Mutations in a nanobody against the RWD domain of human RWD domain-containing protein 4

The surface this nanobody covers, on the RWD domain of human RWD domain-containing protein 4, is a set of β-strands and the loops beside them. The strands present arginines, a glutamate, several serines and some aliphatic side chains, while one loop carries a pair of adjacent phenylalanines.

Target sequence: MELEALRSIYEGDESFRELSPVSFQYRIGENGDPKAFLIEISWTETYPQTPPILSMNAFFNNTISSAVKQSILAKLQEAVEANLGTAMTYTLFEYAKDNKEQF

Starting nanobody (VHH) sequence: QVQLQESGGGLVQAGGSLRLSCTTSGFTFKTIADSWFRQAPGEEREFVGAIDWDGRRIDYADSVKGRFTISRDNAKNTFYLQMNSLKTEDTAVYYCAKEVLRETGGYSLTLNYWGQGTQVTVSS

Predicted structure:
Amino acid sequence: MELEALRSIYEGDESFRELSPVSFQYRIGENGDPKAFLIEISWTETYPQTPPILSMNAFFNNTISSAVKQSILAKLQEAVEANLGTAMTYTLFEYAKDNKEQF
Amino acid sequence: QVQLQESGGGLVQAGGSLRLSCTTSGFTFKTIADSWFRQAPGEEREFVGAIDWDGRRIDYADSVKGRFTISRDNAKNTFYLQMNSLKTEDTAVYYCAKEVLRETGGYSLTLNYWGQGTQVTVSS
């Protein structure tokens, strides 16, 4: 299932943190980079038929302005809409990673 | 219900040291991170540092790196800010904060809780 896939894909990847069996965190950018940021994804009860919860409230996002956070979250929400009904957590983290220069 | 209480603030001379404590109670949710912030008069609240739940990620504001250290004692439900080599620029109200994972009805989300603040005054 998706949880098992995420654990396998991100094995050994220090950017990935499993907060719970339904909540995950990924660092976009290099450790210590002031432009790096964390994306938190939490599954809803009927995920992936309903959107996951996206958050940038982590204390480690302290150098990112509210406007930039809103821009990042808005773009990720578009990706959520495009992937409803399918396992999307890996896709969302990779989307953020692949597009970090445009944030 | 849930509470964070700062202690250990006060007046100290520049070059001195001070240790702040944040005692937490009523938390049943998993801790994701513990953090310290500060706010000087007329300024916005400023990040000081944070430590994640297992201590593997620790970060500090550039202005305090090498001088301040965050630590945690889970047995006492307390985390700390050790402040060394204090400068007058460190004068502020210091707030502790906790990020937790709240699980409800088959879903979860992260929430932030804040203390009331403790004054630190560094005199020249």

The structures and binding effects described here are all computed, and none comes from a measurement. Numbering runs sequentially along each chain and follows no antibody scheme.

At the start, the binder's CDR1 lies against target L19, and its CDR2 spans target R17, L38 and F60. CDR3 runs over target S23, E40, S42 and I53, then joins framework residues around target F59. Each mutant is made from the best design so far, the baseline, and compared with it.

1. R57→N, in CDR2, likely disfavors complex formation, according to the prediction. The binder's arginine lies against target L38 and F60 and hydrogen-bonds to target Q25, despite sitting near the positive charges of target R17 and R27. Asparagine removes that like-charge pairing but keeps only the F60 contact, and binder I32 also comes away from target L19. The arginine's reach seems to be worth more than its charge costs, and the starting design remains the baseline.

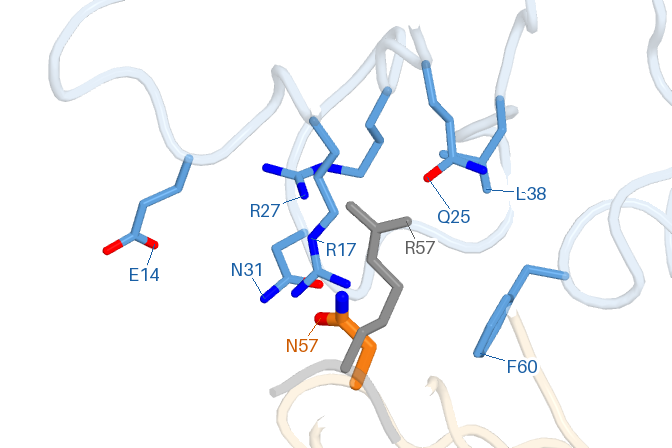
Close-up of R57→N, with the old side chain in gray, the new one in orange and target residues, including R17, Q25, R27, L38 and F60, in blue. Each close-up shows one of several predicted models, with close polar atoms joined by dashes; the discussion ignores those that don't recur across predictions.

2. The W53→Y mutant, also in CDR2, is expected to show weaker binding than the baseline. Tryptophan covers both R17 and L19 of the target, whereas tyrosine only grazes R17. The salt bridge from binder D54 to target R17 goes too, and new contacts from binder D52 and E99 evidently do not compensate. The smaller ring probably cannot span this patch as the indole does, so W53 stays.

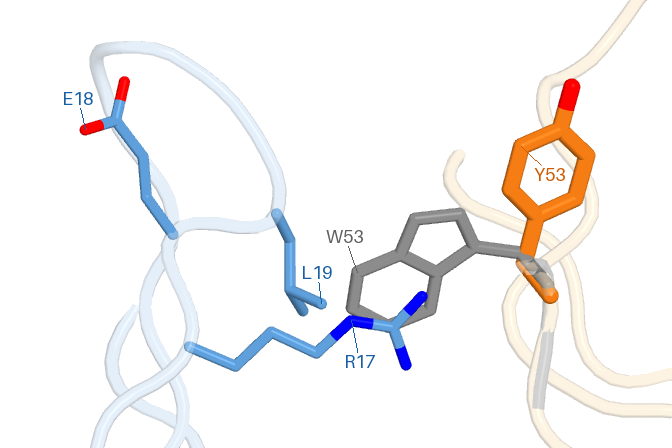
Close-up of W53→Y with target R17, E18 and L19.

3. The R57→Y mutant looks, as modelled, like a worse binder than the baseline. Tyrosine keeps target L38 and F60, leans on target R17 and R27, and hydrogen-bonds to R27 in place of Q25. Binder R56 even gains a salt bridge to target E14, so the local contacts do not explain the result. The cost may lie in CDR3, where binder Y107 leaves target T44 and binder N112 loses its hydrogen bond to the backbone of target N57. The mutation is dropped.

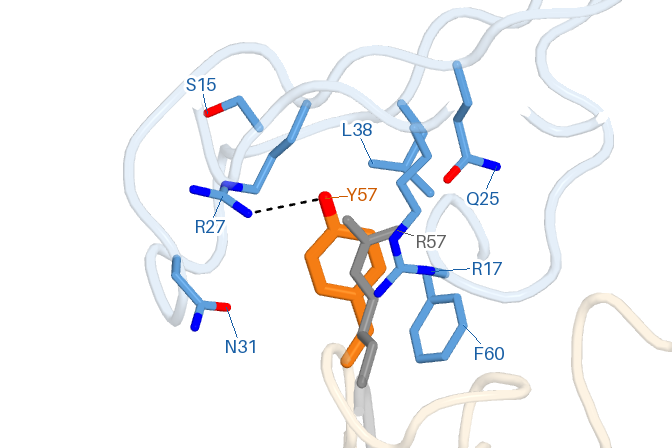
Close-up of R57→Y with target residues including R17, Q25, R27, L38 and F60.

4. Swapping in R57→A is predicted to leave the nanobody a far weaker binder of the target. The mutant cannot be placed on the target reliably, so there are no new contacts to interpret. A methyl group presumably falls well short of target Q25, L38 and F60, which the arginine reaches. The baseline is unchanged.

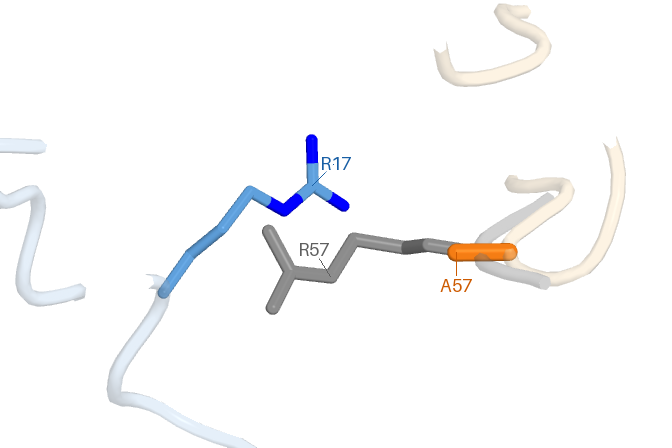
Close-up of R57→A with target R17, the old binder laid onto the new pose.

5. R57→W weakens predicted binding to the target. The indole rests against target R27 and F60 but gives up the arginine's contacts with target L38 and Q25. In CDR3, the hydrogen bonds from binder T110 to target E40 and from binder N112 to the target N57 backbone disappear, although binder E99 gains one to the target F59 backbone. Bulk alone apparently cannot replace a long, flexible side chain with a polar tip, and R57 is retained.

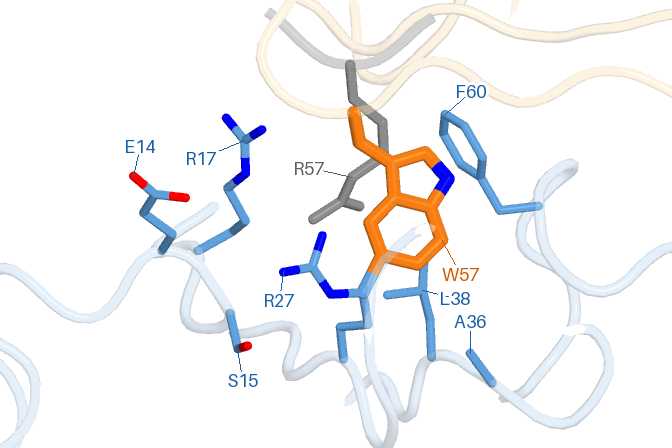
Close-up of R57→W with target residues including R17, R27, L38 and F60.

6. For G106→N, in CDR3, the computed verdict is detrimental. The glycine only skims target W43, T44 and E45, and the asparagine merely brushes target V22. Binder Y107 loses target T44 and binder I32 loses target L19, while the framework picks up contacts with target N62 and T63. Glycine may permit a loop shape that asparagine disturbs, though such faint contacts cannot establish that. G106 stays.

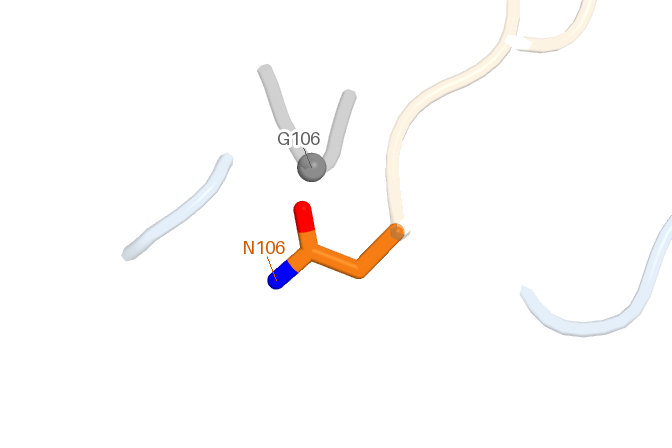
Close-up of G106→N, with no target residue near enough to be drawn.

7. G105→R, one position earlier in CDR3, likely leaves complex formation about the same in the model. Glycine and arginine alike make only glancing contact with target E45, and no salt bridge forms despite the opposite charges. The position appears to sit at the rim of the interface, and the mutation is not carried forward.

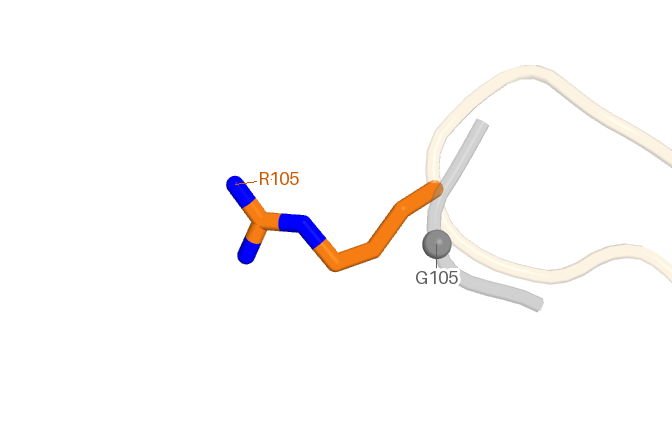
Close-up of G105→R, with no target residue near enough to be drawn.

8. The W53→S mutant is expected to bind more weakly than the baseline. Serine hydrogen-bonds to target R17 but gives up the indole's packing against that residue and target L19. Despite some new contacts elsewhere, binder D54 again loses its salt bridge to target R17, and binder N112 loses its bond to target N57. Together with the tyrosine result, this suggests that the large ring both covers the patch and helps hold R17 where the aspartate can reach it. W53 is kept.

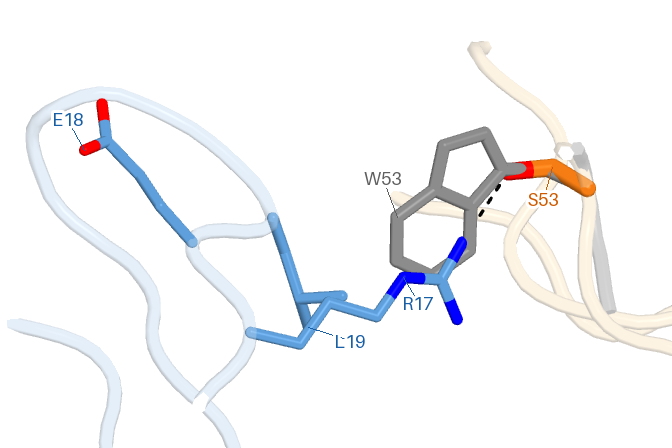
Close-up of W53→S with target R17, E18 and L19.

9. The T110→Y mutant, in CDR3, looks like a better binder than the baseline in the prediction. Threonine offers just a hydrogen bond to target E40. Tyrosine lies across target L19, E40, I41, S42 and S55 and hydrogen-bonds to the backbone of I41, while its own backbone bonds to target N57. Around target L19, binder K30 trades a hydrogen bond for packing and binder L101 loses contact. The ring probably fills space over the strands that threonine leaves open. T110→Y becomes part of the baseline.

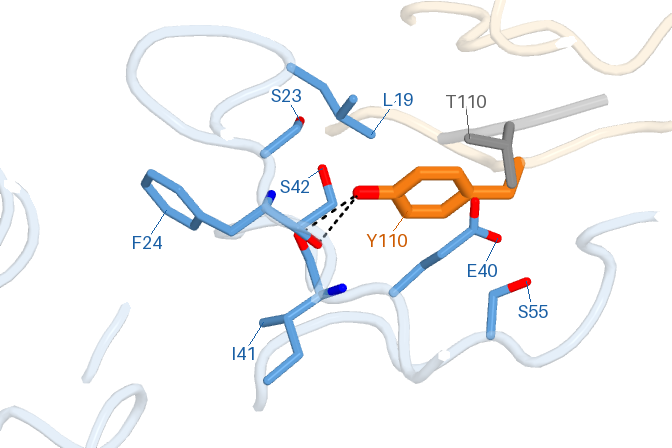
Close-up of T110→Y with target residues including L19, E40, I41, S42 and S55.

10. Introducing R57→A, now alongside Y110, is predicted to make the nanobody a far weaker binder. As before, no trustworthy placement on the target emerges. The added CDR3 contacts apparently cannot substitute for the arginine's hold on target Q25, L38 and F60, and the mutation is discarded.

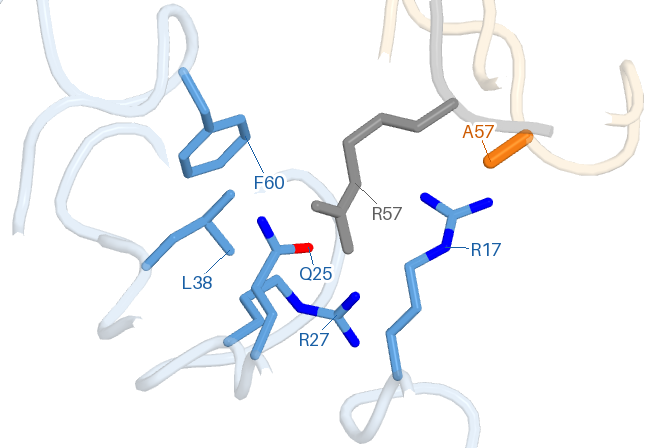
Close-up of R57→A with target R17, Q25, R27, L38 and F60.

11. R57→M weakens modelled binding to the target. Methionine mimics the arginine's aliphatic stem, keeping target L38 and F60 without the like charge, but it makes no hydrogen bond to target Q25. Elsewhere, binder W53 leaves target L19 as binder L101 returns to it, and backbone hydrogen bonds from binder G106 to target E45 and binder Y110 to target N57 are lost. Nonpolar packing thus seems to be only part of what the arginine supplies. The baseline stands.

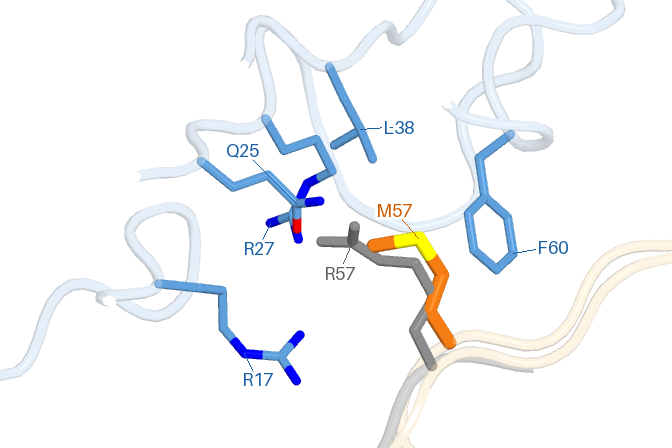
Close-up of R57→M with target R17, Q25, R27, L38 and F60.

12. For R56→A, in CDR2, the computed effect is essentially inconsequential. This arginine sits near the like charge of target R17, which alanine hardly reaches, and framework W114 gains a contact with target F59 in the mutant. Any repulsion is presumably mild, and the side chain seems to contribute little, unlike its neighbor at binder position 57. The baseline keeps R56.

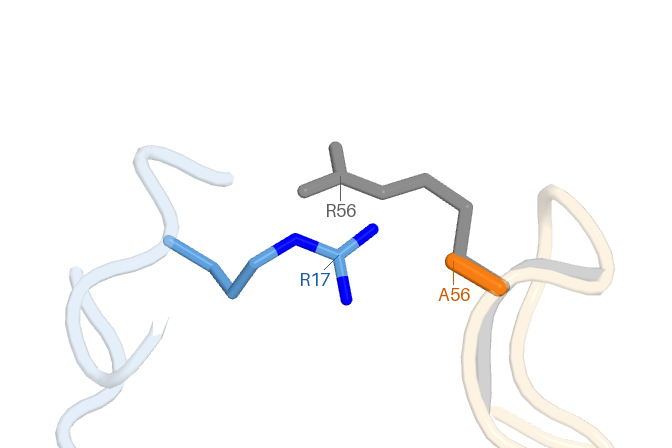
Close-up of R56→A with target R17.

13. K30→R, in CDR1, is predicted to leave complex formation largely unaffected. Both side chains rest against target L19, and arginine adds a hydrogen bond to its backbone. Among other shifts, binder D59 gains a hydrogen bond to target N62, while binder G106 loses its backbone bond to target E45. These changes may cancel or simply matter little, and K30 is retained.

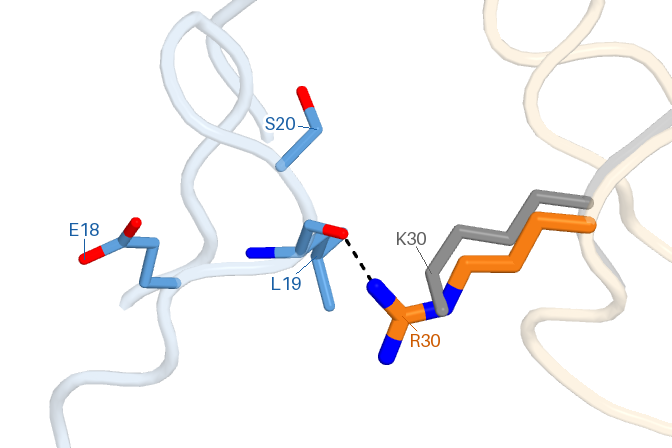
Close-up of K30→R with target E18, L19 and S20.

14. The S108→Q mutant, in CDR3, is expected to show stronger binding than the baseline. The serine, hydrogen-bonded in the starting design, only skims target S23, S42 and I53 in the Y110 baseline. Glutamine hydrogen-bonds to target S20 and S23, lies against target V22, and bonds through its backbone to target S42. Its extra length probably lets the amide reach the serine hydroxyls, outweighing the lost backbone bond between binder G106 and target E45. S108→Q joins T110→Y in the baseline.

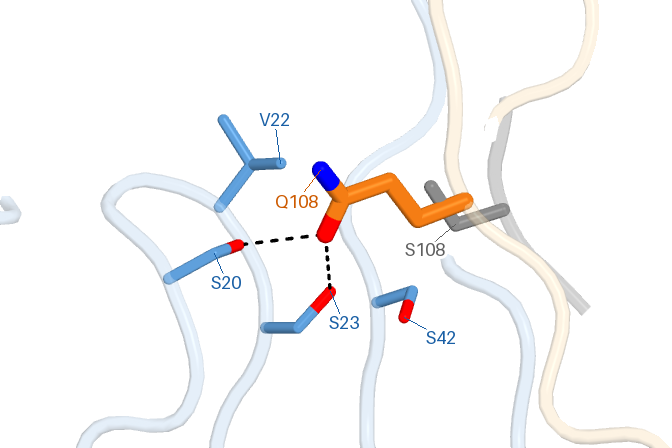
Close-up of S108→Q with target S20, V22, S23 and S42.

15. The N112→T mutant, further along CDR3, looks like a far worse binder than the baseline in the model. Threonine still touches target F59 but loses the asparagine's hydrogen bond to the backbone of target N57. Contacts also shift at binder K30, A50, R56, R57 and E99. The amide may anchor CDR3 beside the target's phenylalanine loop in a way that a shorter, β-branched side chain cannot, although the contacts alone hardly explain so large a drop. N112 stays.

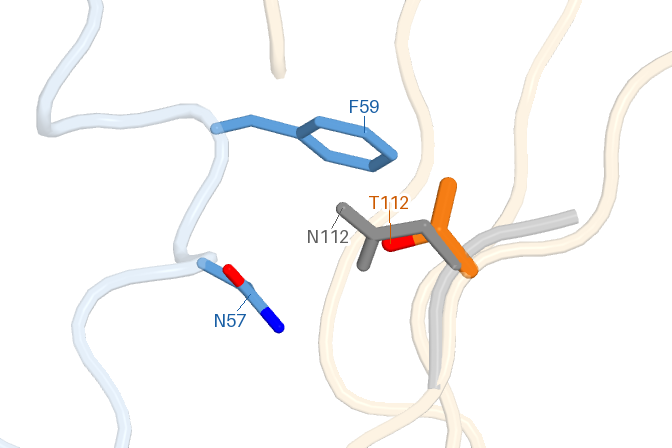
Close-up of N112→T with target N57 and F59.

16. Swapping in I32→V, in CDR1, is predicted to leave the nanobody a slightly stronger binder of the target. Valine is one carbon smaller and sits against target L19 just as isoleucine does. Binder R56 gains packing with target R17, while binder Y110 loses its contact with target L19. These contacts offer no clear reason for the small gain. I32→V is carried forward.

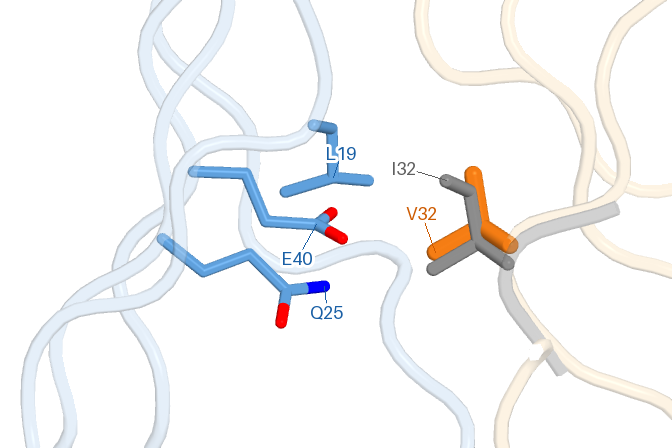
Close-up of I32→V with target L19, Q25 and E40.

The best design overall is I32→V/S108→Q/T110→Y. It is predicted to bind far better than the starting nanobody, and its interface is modelled with confidence.

Final sequence: QVQLQESGGGLVQAGGSLRLSCTTSGFTFKTVADSWFRQAPGEEREFVGAIDWDGRRIDYADSVKGRFTISRDNAKNTFYLQMNSLKTEDTAVYYCAKEVLRETGGYQLYLNYWGQGTQVTVSS

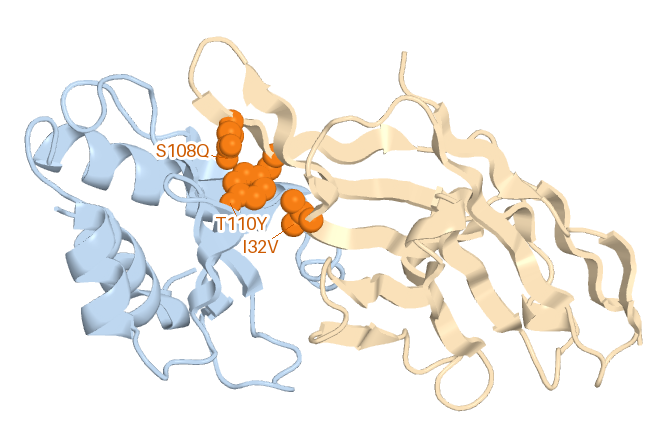
The whole final complex, with the target in pale blue, the binder in pale orange and the side chains changed by I32→V/S108→Q/T110→Y as orange spheres.

Over the target's strands, the predictions favor CDR3 side chains long enough to pack and hydrogen-bond at once. Glutamine at binder position 108 reaches target S20, V22 and S23. Tyrosine at 110 covers target E40 and S55, and in the final model it bonds to the backbone of target F24 rather than I41. Beside target F59, which binder A33, S35, F37, F47, A97, E99 and W114 surround, they favor asparagine at 112, with its hydrogen bond to the target N57 backbone.

In CDR2, the predictions favor tryptophan at 53 over target R17 and L19, flanked by binder D52 and D54, which form salt bridges to R17 but are never themselves varied. They favor arginine at 57 against target L38 and F60, despite the positive charges nearby. Its hydrogen bond to target Q25 is absent from the final model, so that bond is unlikely to be the whole reason. In CDR1, valine at 32 has a slight edge over isoleucine against target L19.

The changes to avoid, on these predictions, are above all alanine at binder position 57 and threonine at 112, followed by asparagine, tyrosine, tryptophan or methionine at 57, tyrosine or serine at 53, and asparagine at 106. K30→R, R56→A and G105→R make little computed difference. In these models, the target seems to reward side chains that fit its surface more than it rewards simple matching of charge.